Designing a minibinder against a DUF4304 domain-containing protein

A surface that mixes aromatic rings, charged side chains and exposed backbone poses a chemical problem: a binder must cover the greasy parts while giving any polar group it buries a new partner. The site on this DUF4304 domain-containing protein from Pseudomonadota is such a surface, assembled from strands, loops and helices.

Target sequence: MSREGDLMRKALRRHLLPALAHLGFVGKSSKFQRLLPDWQDLLAIQYFRYGGSFILEFGRRERGPLSTSWGPVVPEEKLDVVYISPGERGRLQETEAEARDLFAGFSFEGFGEDFSKYEALAMRVATLLPQVDAWLSQRVKGPNIHAL

Starting binder, 94 residues: DVFEQLDLSNVTKEEGGKLVARLYFEKELSEETKKKISDAVKKELKGENVEVYIAAKGSSPSELKKFNIKSDEIFNLALKQEGDKIKAGVWYSD

Here is the predicted structure of the unmutated complex.
């Protein structure tokens, strides 16, 4: 894990995770769930394999184990957003105008040792979480929401 | 867009460090399209020991047996069309 990746994670822990908790998401570092009477909301912070950016990916499904045509049944407690069909997920990312690459991740490339830049990005992403909540509950696509 | 039919897309890290990409579609793809997808995944994961399994609704039980995910290390595999080319990206959670 790169130095920039470490700093980004630290800033996200400081500023994004409390905002997720305020919305009812429970998790430790990158994988979260929010349980409602009829729904399971799954959310993950996902880092690009080659570094330099991250996204949030999320989906809402019915409570209970997952049964699929492509694999065995997965217990509810073992589920992760990657098990939800891509067509049923949303992604929080940069708008088209602000995107720096094809996948439009939130970029921290070149931030170096200036921790305040990582904090500013984490705080900005936290302000976008209402768009996640609106998409999960009502399928409203805000400007930072990408979905199929 | 063929990726609108995508129902599963991930990469797992298996025993011995092998990576296995699994993609499941609602409709059977042409062999040409499957090859483009497989090549894109292998290019993104160059330098790794990679197997790519592509299946669709109606695939045989023996093909679907390969979709029994046993690993706890599951990464998101994103695919996107860029002109005539397919691009892949791999994203992981801690």
């Amino acid at each position: 894990m790169s130095r920039e990746g470490d700093l980004m994670r630290k800033a996200l822990r400081r500023h994004l995770l409390p905002a997720l908790a305020h919305l009812g998401f429970v998790g430790k570092s990158s994988k979260f769930q929010r349980l409602l009477p009829d729904w399971q909301d799954l959310l993950a912070i996902q880092y690009f394999r080659y570094g330099g950016s991250f996204i949030l990916e999320f989906g809402r499904r019915e409570r209970g184990p997952l049964s699929t045509s492509w694999g065995p049944v997965v217990p509810e407690e073992k589920l992760d957003v990657v098990y939800i069909s891509p067509g049923e997920r949303g992604r929080l990312q940069e708008t088209e105008a602000e995107a720096r690459d094809l996948f439009a991740g939130f970029s921290f490339e070149g931030f170096g040792e200036d921790f305040s830049k990582y904090e500013a990005l984490a705080m900005r992403v936290a302000t976008l979480l209402p768009q996640v909540d609106a998409w999960l509950s009502q399928r409203v696509k805000g400007p930072n929401i990408h979905a199929l | 867009d063929v990726f609108e039919q995508l129902d599963l897309s991930n990469v797992t890290k298996e025993e011995g460090g092998k990576l296995v990409a699994r993609l499941y579609f609602e409709k059977e793809l042409s062999e040409e399209t499957k090859k483009k997808i497989s090549d894109a995944v292998k290019k993104e994961l160059k330098g790794e020991n990679v197997e790519v399994y592509i299946a669709a609704k109606g695939s045989s039980p023996s093909e679907l047996k390969k979709f029994n995910i046993k690993s706890d290390e599951i990464f998101n595999l994103a695919l996107k069309q860029e002109g005539d080319k397919i691009k892949a990206g791999v994203w992981y959670s801690d």

All structures and binding effects here come from computation, and none from measurement. Each variant is compared with the parent sequence, meaning the best design up to that point, and its mutations are carried forward only if it is predicted to improve on that parent.

1. Following mutation of Asp94 to Leu, the complex shows impaired predicted binding. The binder's terminal aspartate forms a salt bridge with target Arg9. Leucine still lies against that arginine and its backbone bonds to target Ser29 and Ser30, but it cannot pair with a charge. Binder Tyr92 also loses its hydrogen bond to Arg9, so the cost probably comes from leaving the arginine without these polar partners.

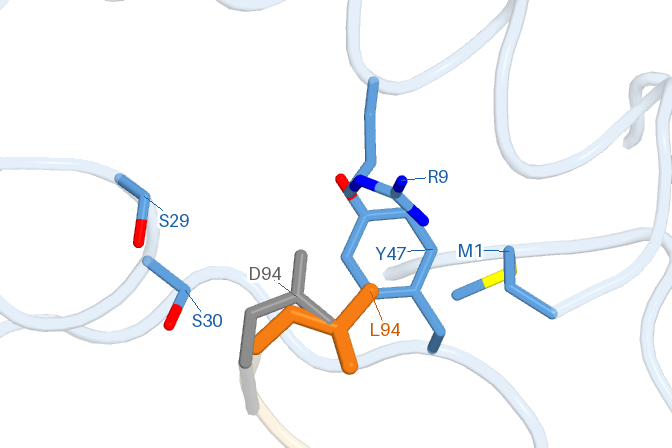
Asp94 to Leu near target Arg9, Ser29 and Ser30, with the old side chain gray, the new one orange and target residues blue. Throughout, dashed lines are the polar contacts of just the one model drawn; the description keeps to bonds found in a majority of the models.

2. When Asn68 to Ile is modeled, the complex is stabilized. The asparagine, in a binder loop, only grazes target Pro72, and isoleucine makes no lasting target contact. Elsewhere, binder Glu82 gains contact with target Leu102, while binder Leu45 leaves target Arg49. The benefit may be indirect, since the local contacts do not explain it. Ile68 joins the parent sequence.

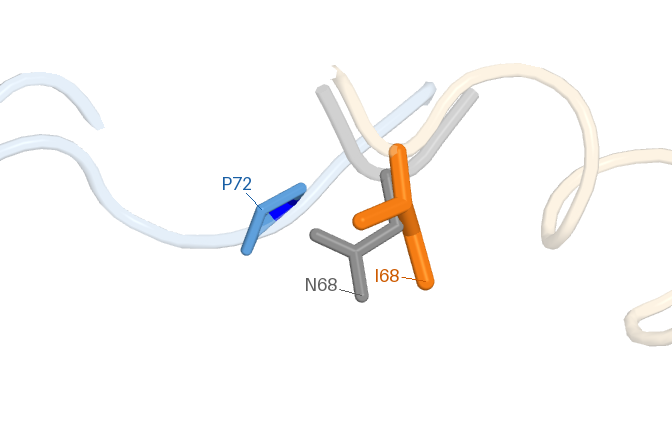
Asn68 to Ile beside target Pro72.

3. With Glu44 to Asp and Phe67 to Tyr included, the binder is predicted to fall far below the parent sequence. Glu44, in the binder's first helix, rests against target Phe48 and bonds through its backbone to target Tyr50; the shorter aspartate keeps neither interaction. Either ring at binder position 67 merely brushes target Trp70. Lost reach at 44 is a plausible cause, although new contacts form elsewhere and the mutations cannot be separated.

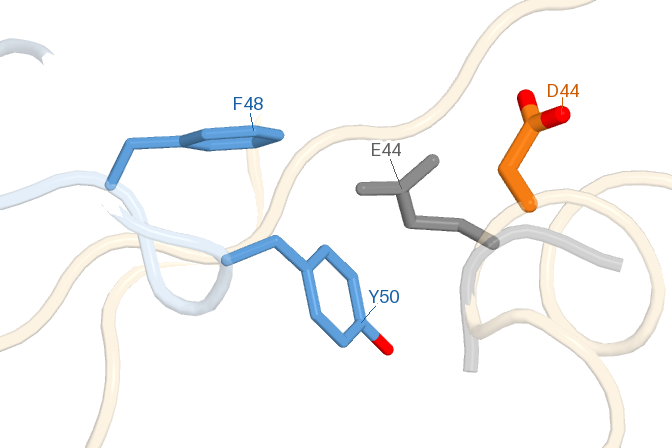
Glu44 to Asp with target Phe48 and Tyr50.

4. Leu19 to Met in the binder likely gives poorer binding than the parent sequence. Both side chains, on the second strand, make only glancing contact with target Arg49, and binder Leu45 regains its contact there. Nothing at the interface accounts for the decline; flexible methionine may support the binder's fold less well.

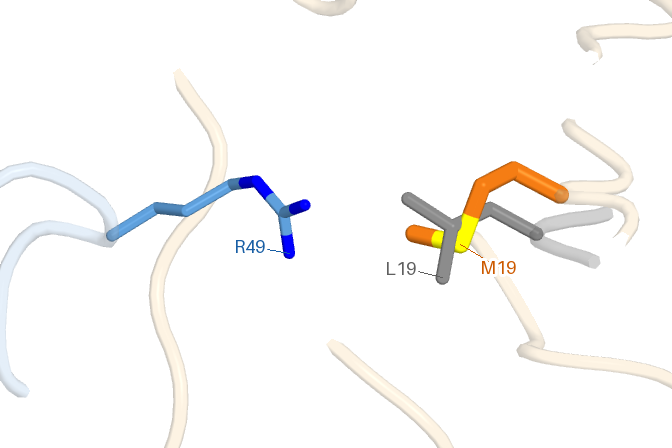
Leu19 to Met near target Arg49.

5. Following Leu8 to His and Lys80 to Pro, predicted binding is severely impaired. Histidine retains the leucine's contact with target Trp70, though it is more polar. Proline stays against target Leu102 and Phe103 but loses the lysine's hydrogen bond to the Leu102 backbone, and binder Ala78 parts from Phe103. Proline also tends to disrupt strands such as this one, making it a suspect, though neither mutation is tested alone.

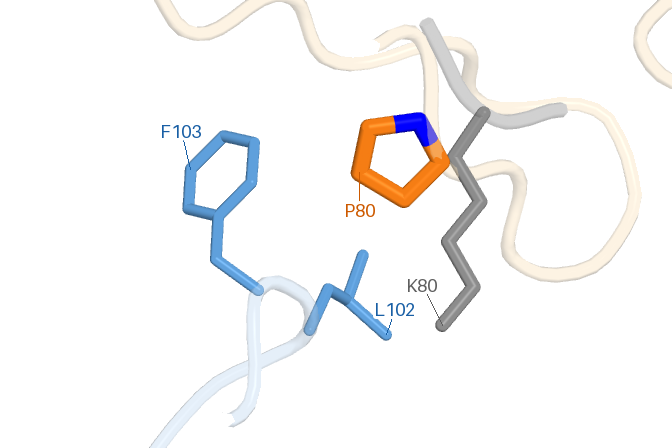
Lys80 to Pro with target Leu102 and Phe103.

6. When Lys46 to Arg is modeled, the complex is essentially unaffected. In this binder loop, arginine lies against target Tyr50, which lysine scarcely reaches. Arginine's flat, charged end suits aromatic rings, yet the added contact brings no clear benefit, and Lys46 stays.

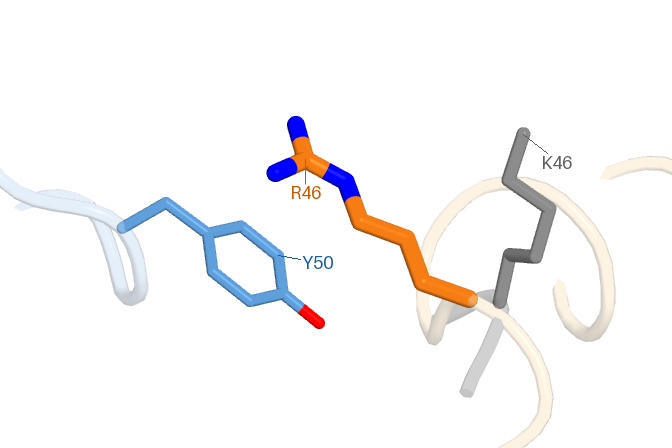
Lys46 to Arg beside target Tyr50.

7. Carrying Glu4 to Phe and Tyr24 to Leu, the binder is expected to underperform the parent sequence. Phenylalanine gives up the glutamate's faint contact with target Leu148. On the second strand, leucine still meets target Trp70, as the tyrosine does. A smaller, nonaromatic group may cover tryptophan less well, or an unpartnered phenylalanine may be a liability.

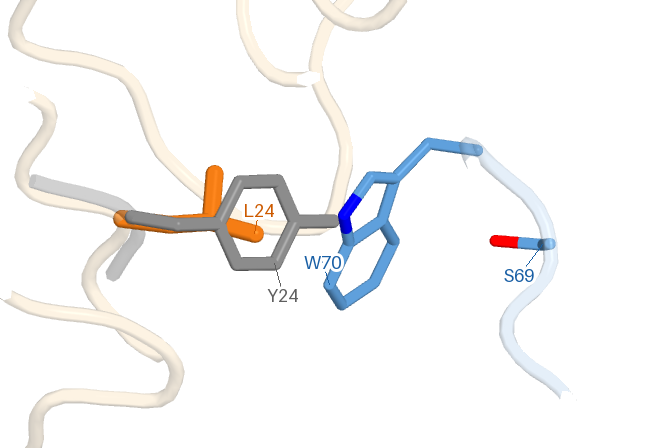
Tyr24 to Leu with target Ser69 and Trp70.

8. Glu4 to Ser with Ala56 to Ser likely leaves binding on par with the parent sequence. Binder position 4 again loses its marginal contact with target Leu148, and position 56, on the third strand, has no persistent target contact before or after. This suggests that the contact lost at position 4 was not the problem in the previous variant.

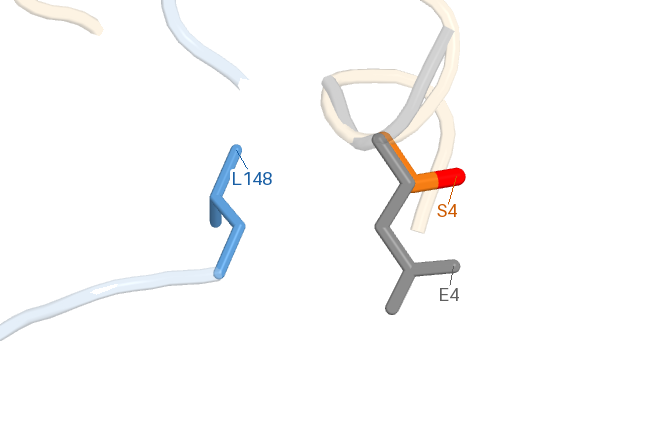
Glu4 to Ser near target Leu148.

9. Following Tyr92 to Asp, predicted binding is about unchanged. The tyrosine, on the binder's last strand, hydrogen-bonds to target Arg9 and lies along target Tyr47, Phe48 and Arg49. Aspartate gives up the Arg9 bond and the packing against both rings, but forms a salt bridge with Arg49 and preserves the backbone pairing with Tyr47. The new charge pair may offset the losses. Tyr92 is retained.

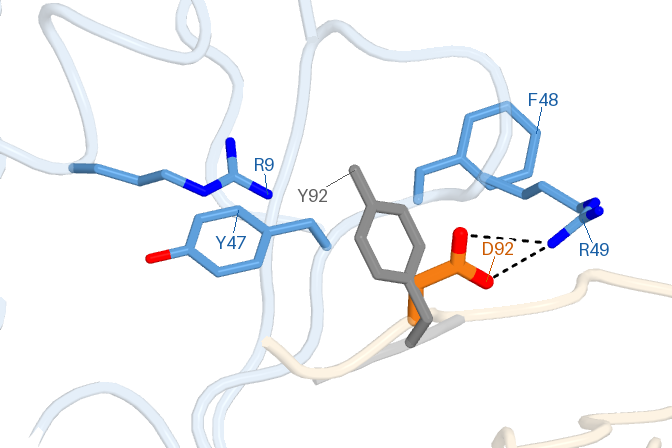
Tyr92 to Asp among target Arg9, Tyr47, Phe48 and Arg49.

10. When Leu79 to Ile is modeled, the complex is about as stable as before. Both isomers, on the binder's fourth strand, sit at the fringe of target Phe103. Moving a branch seems to matter little where contact is so light.

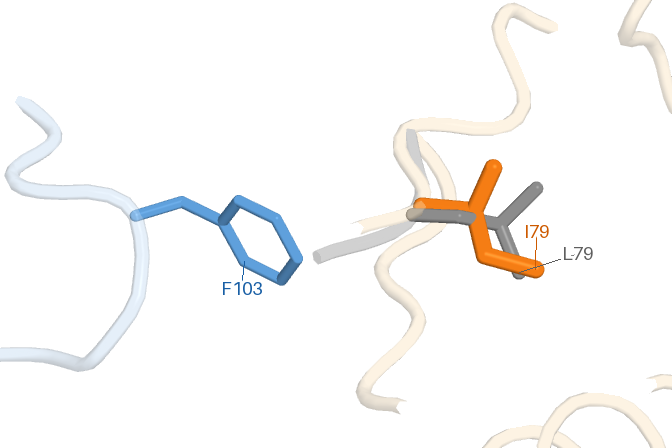
Leu79 to Ile near target Phe103.

11. With Trp91 to Met and Ser93 to Phe, the binder is predicted to do far worse than the parent sequence. Binder Trp91 nestles among target Gln46, Tyr47, Phe48, Ser53, Phe54, Ile55 and Phe103, while binder Ser93 touches target Lys31 and bonds to the backbone of target Ile45. The variant cannot be placed reliably on the target, so its contacts are unknown. Methionine lacks tryptophan's broad face and phenylalanine lacks serine's hydroxyl; either could be responsible.

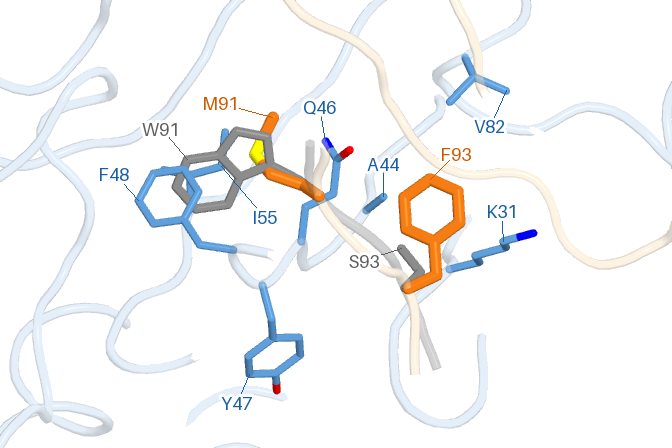
Trp91 to Met and Ser93 to Phe, with target Lys31, Gln46, Tyr47, Phe48 and Ile55.

12. Leu64 to Trp likely makes a much poorer binder than the parent sequence. The leucine, in the binder's second helix, has no stable target contact, and tryptophan just skims target Ser69. These contacts do not explain so large a drop. The bulky ring may disturb the binder's own packing.

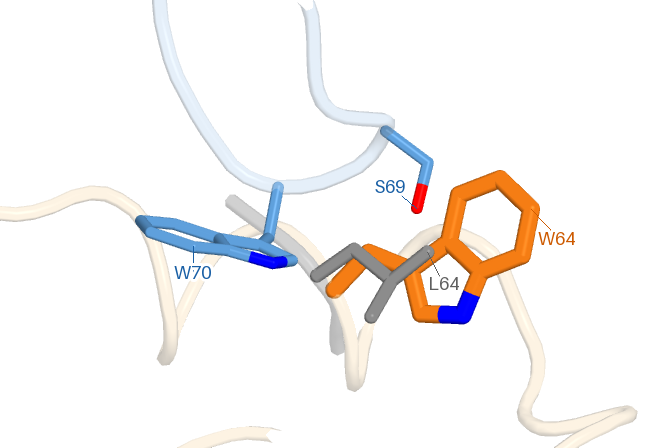
Leu64 to Trp near target Ser69 and Trp70.

13. Following Asp7 to Gln and Glu44 to Leu, the complex shows weaker predicted binding. Asp7, on the binder's first strand, hydrogen-bonds to target Trp70 and Ser85; glutamine bonds only to Ser85. Leucine keeps the backbone bond to target Tyr50 but loses contact with target Phe48. Both replacements tried at binder position 44 lose that contact, which hints at its value, but each comes with a second mutation.

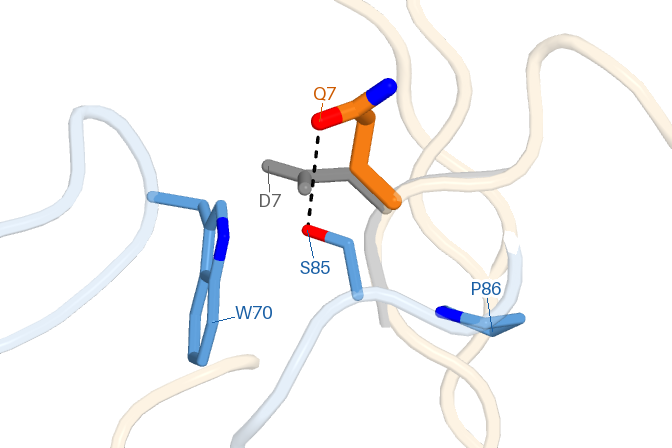
Asp7 to Gln with target Trp70, Ser85 and Pro86.

14. When Ile74 to Met and Phe75 to Trp are modeled, the complex is little affected. Methionine covers target Val82 and Tyr83 as isoleucine does, suggesting that this hydrophobic patch accepts either shape. Next along the binder's fourth strand, tryptophan meets target Arg49 more fully than phenylalanine does, without a net gain. Neither mutation is kept.

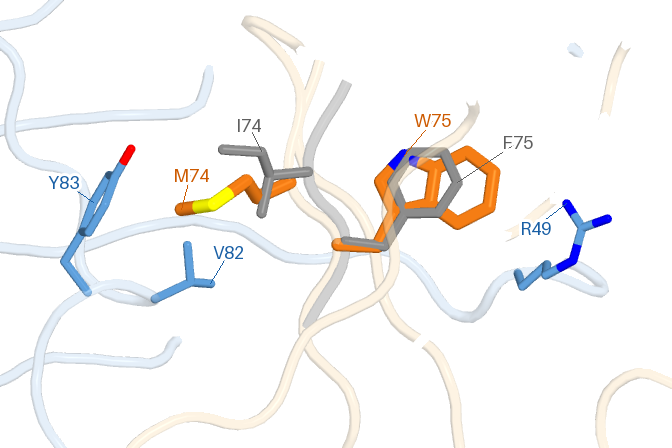
Ile74 to Met and Phe75 to Trp, with target Arg49, Val82 and Tyr83.

15. With Phe75 to Met and Gly89 to Ala included, the binder is predicted to outbind the parent sequence. Position 75 remains at the edge of target Arg49. On the binder's last strand, alanine's methyl group settles against target Phe48 and Phe103, which glycine hardly contacts. Binder Glu48 also gains a hydrogen bond to target Tyr50, while binder Trp91 loses contact with Phe103. Filling a small hydrophobic gap is an attractive explanation, but the credit belongs to the pair, and both are carried forward.

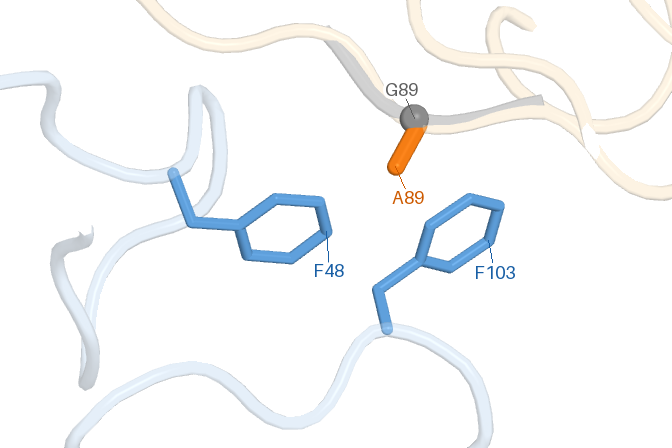
Gly89 to Ala with target Phe48 and Phe103.

16. Leu8 to Ile with Ser93 to Leu likely gives a far poorer binder than the parent sequence. Isoleucine maintains contact with target Trp70. Leucine at 93 touches target Lys31, Ala44 and Gln46 but cannot make serine's hydrogen bond to the target Ile45 backbone. Binder Leu45 and Glu48 also disengage from target Tyr50, and binder Ile74 from target Tyr83. Bulk at 93 may shift the binder, consistent with variant 11, although position 8 also changes in variant 5, another steep decline.

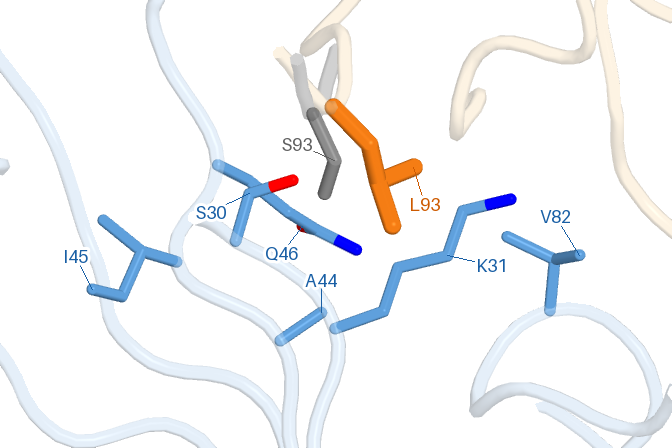
Ser93 to Leu among target Lys31, Ala44, Ile45 and Gln46.

The best design overall is variant 15, which carries Asn68 to Ile, Phe75 to Met and Gly89 to Ala. It is predicted to bind far better than the starting design, with a confidently modeled interface.

Final sequence: DVFEQLDLSNVTKEEGGKLVARLYFEKELSEETKKKISDAVKKELKGENVEVYIAAKGSSPSELKKFIIKSDEIMNLALKQEGDKIKAAVWYSD

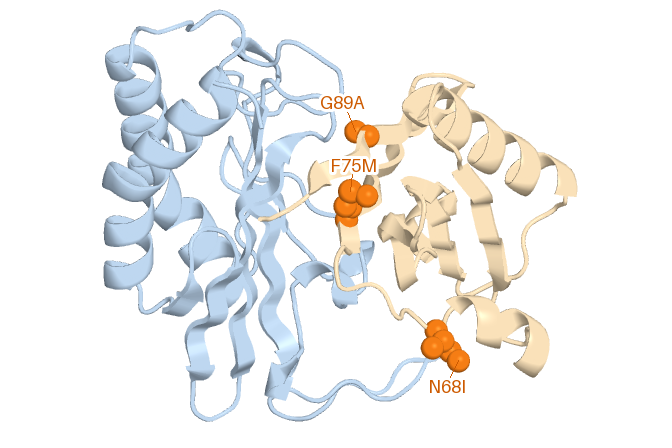
The final complex, with the target pale blue, the binder pale orange and side chains that differ from the start as orange spheres.

The predictions favor a binder whose last strand pairs, through Val90 and Tyr92, with the backbone of target Arg49 and Tyr47. Along that strand and its tail, the preferred design has a small hydrophobic group at 89 against target Phe48 and Phe103, a large aromatic at 91, a small hydrogen-bonding residue at 93 and an acid at 94 for target Arg9. Of these, only position 94 is tested alone. Position 92 accepts tyrosine or aspartate.

Around this core, binder Leu8 and Tyr24 cover target Trp70, and a hydrophobic residue at 74 covers target Val82 and Tyr83. Binder Asp7 bonds to target Ser85, and binder Lys80 to the backbone of target Leu102. Binder Asn76, never varied, bonds to target Gln46, Glu57 and Arg89, while binder Glu48 pairs with target Arg49.

The models favor keeping Ile68, Leu19 and Glu44 in the binder, and avoiding tryptophan at 64, probably proline at 80, and hydrophobic replacements for the polar residues at 93 and 94. Extra contact at the rim, as at binder positions 46 and 75, is not by itself enough to improve predicted binding.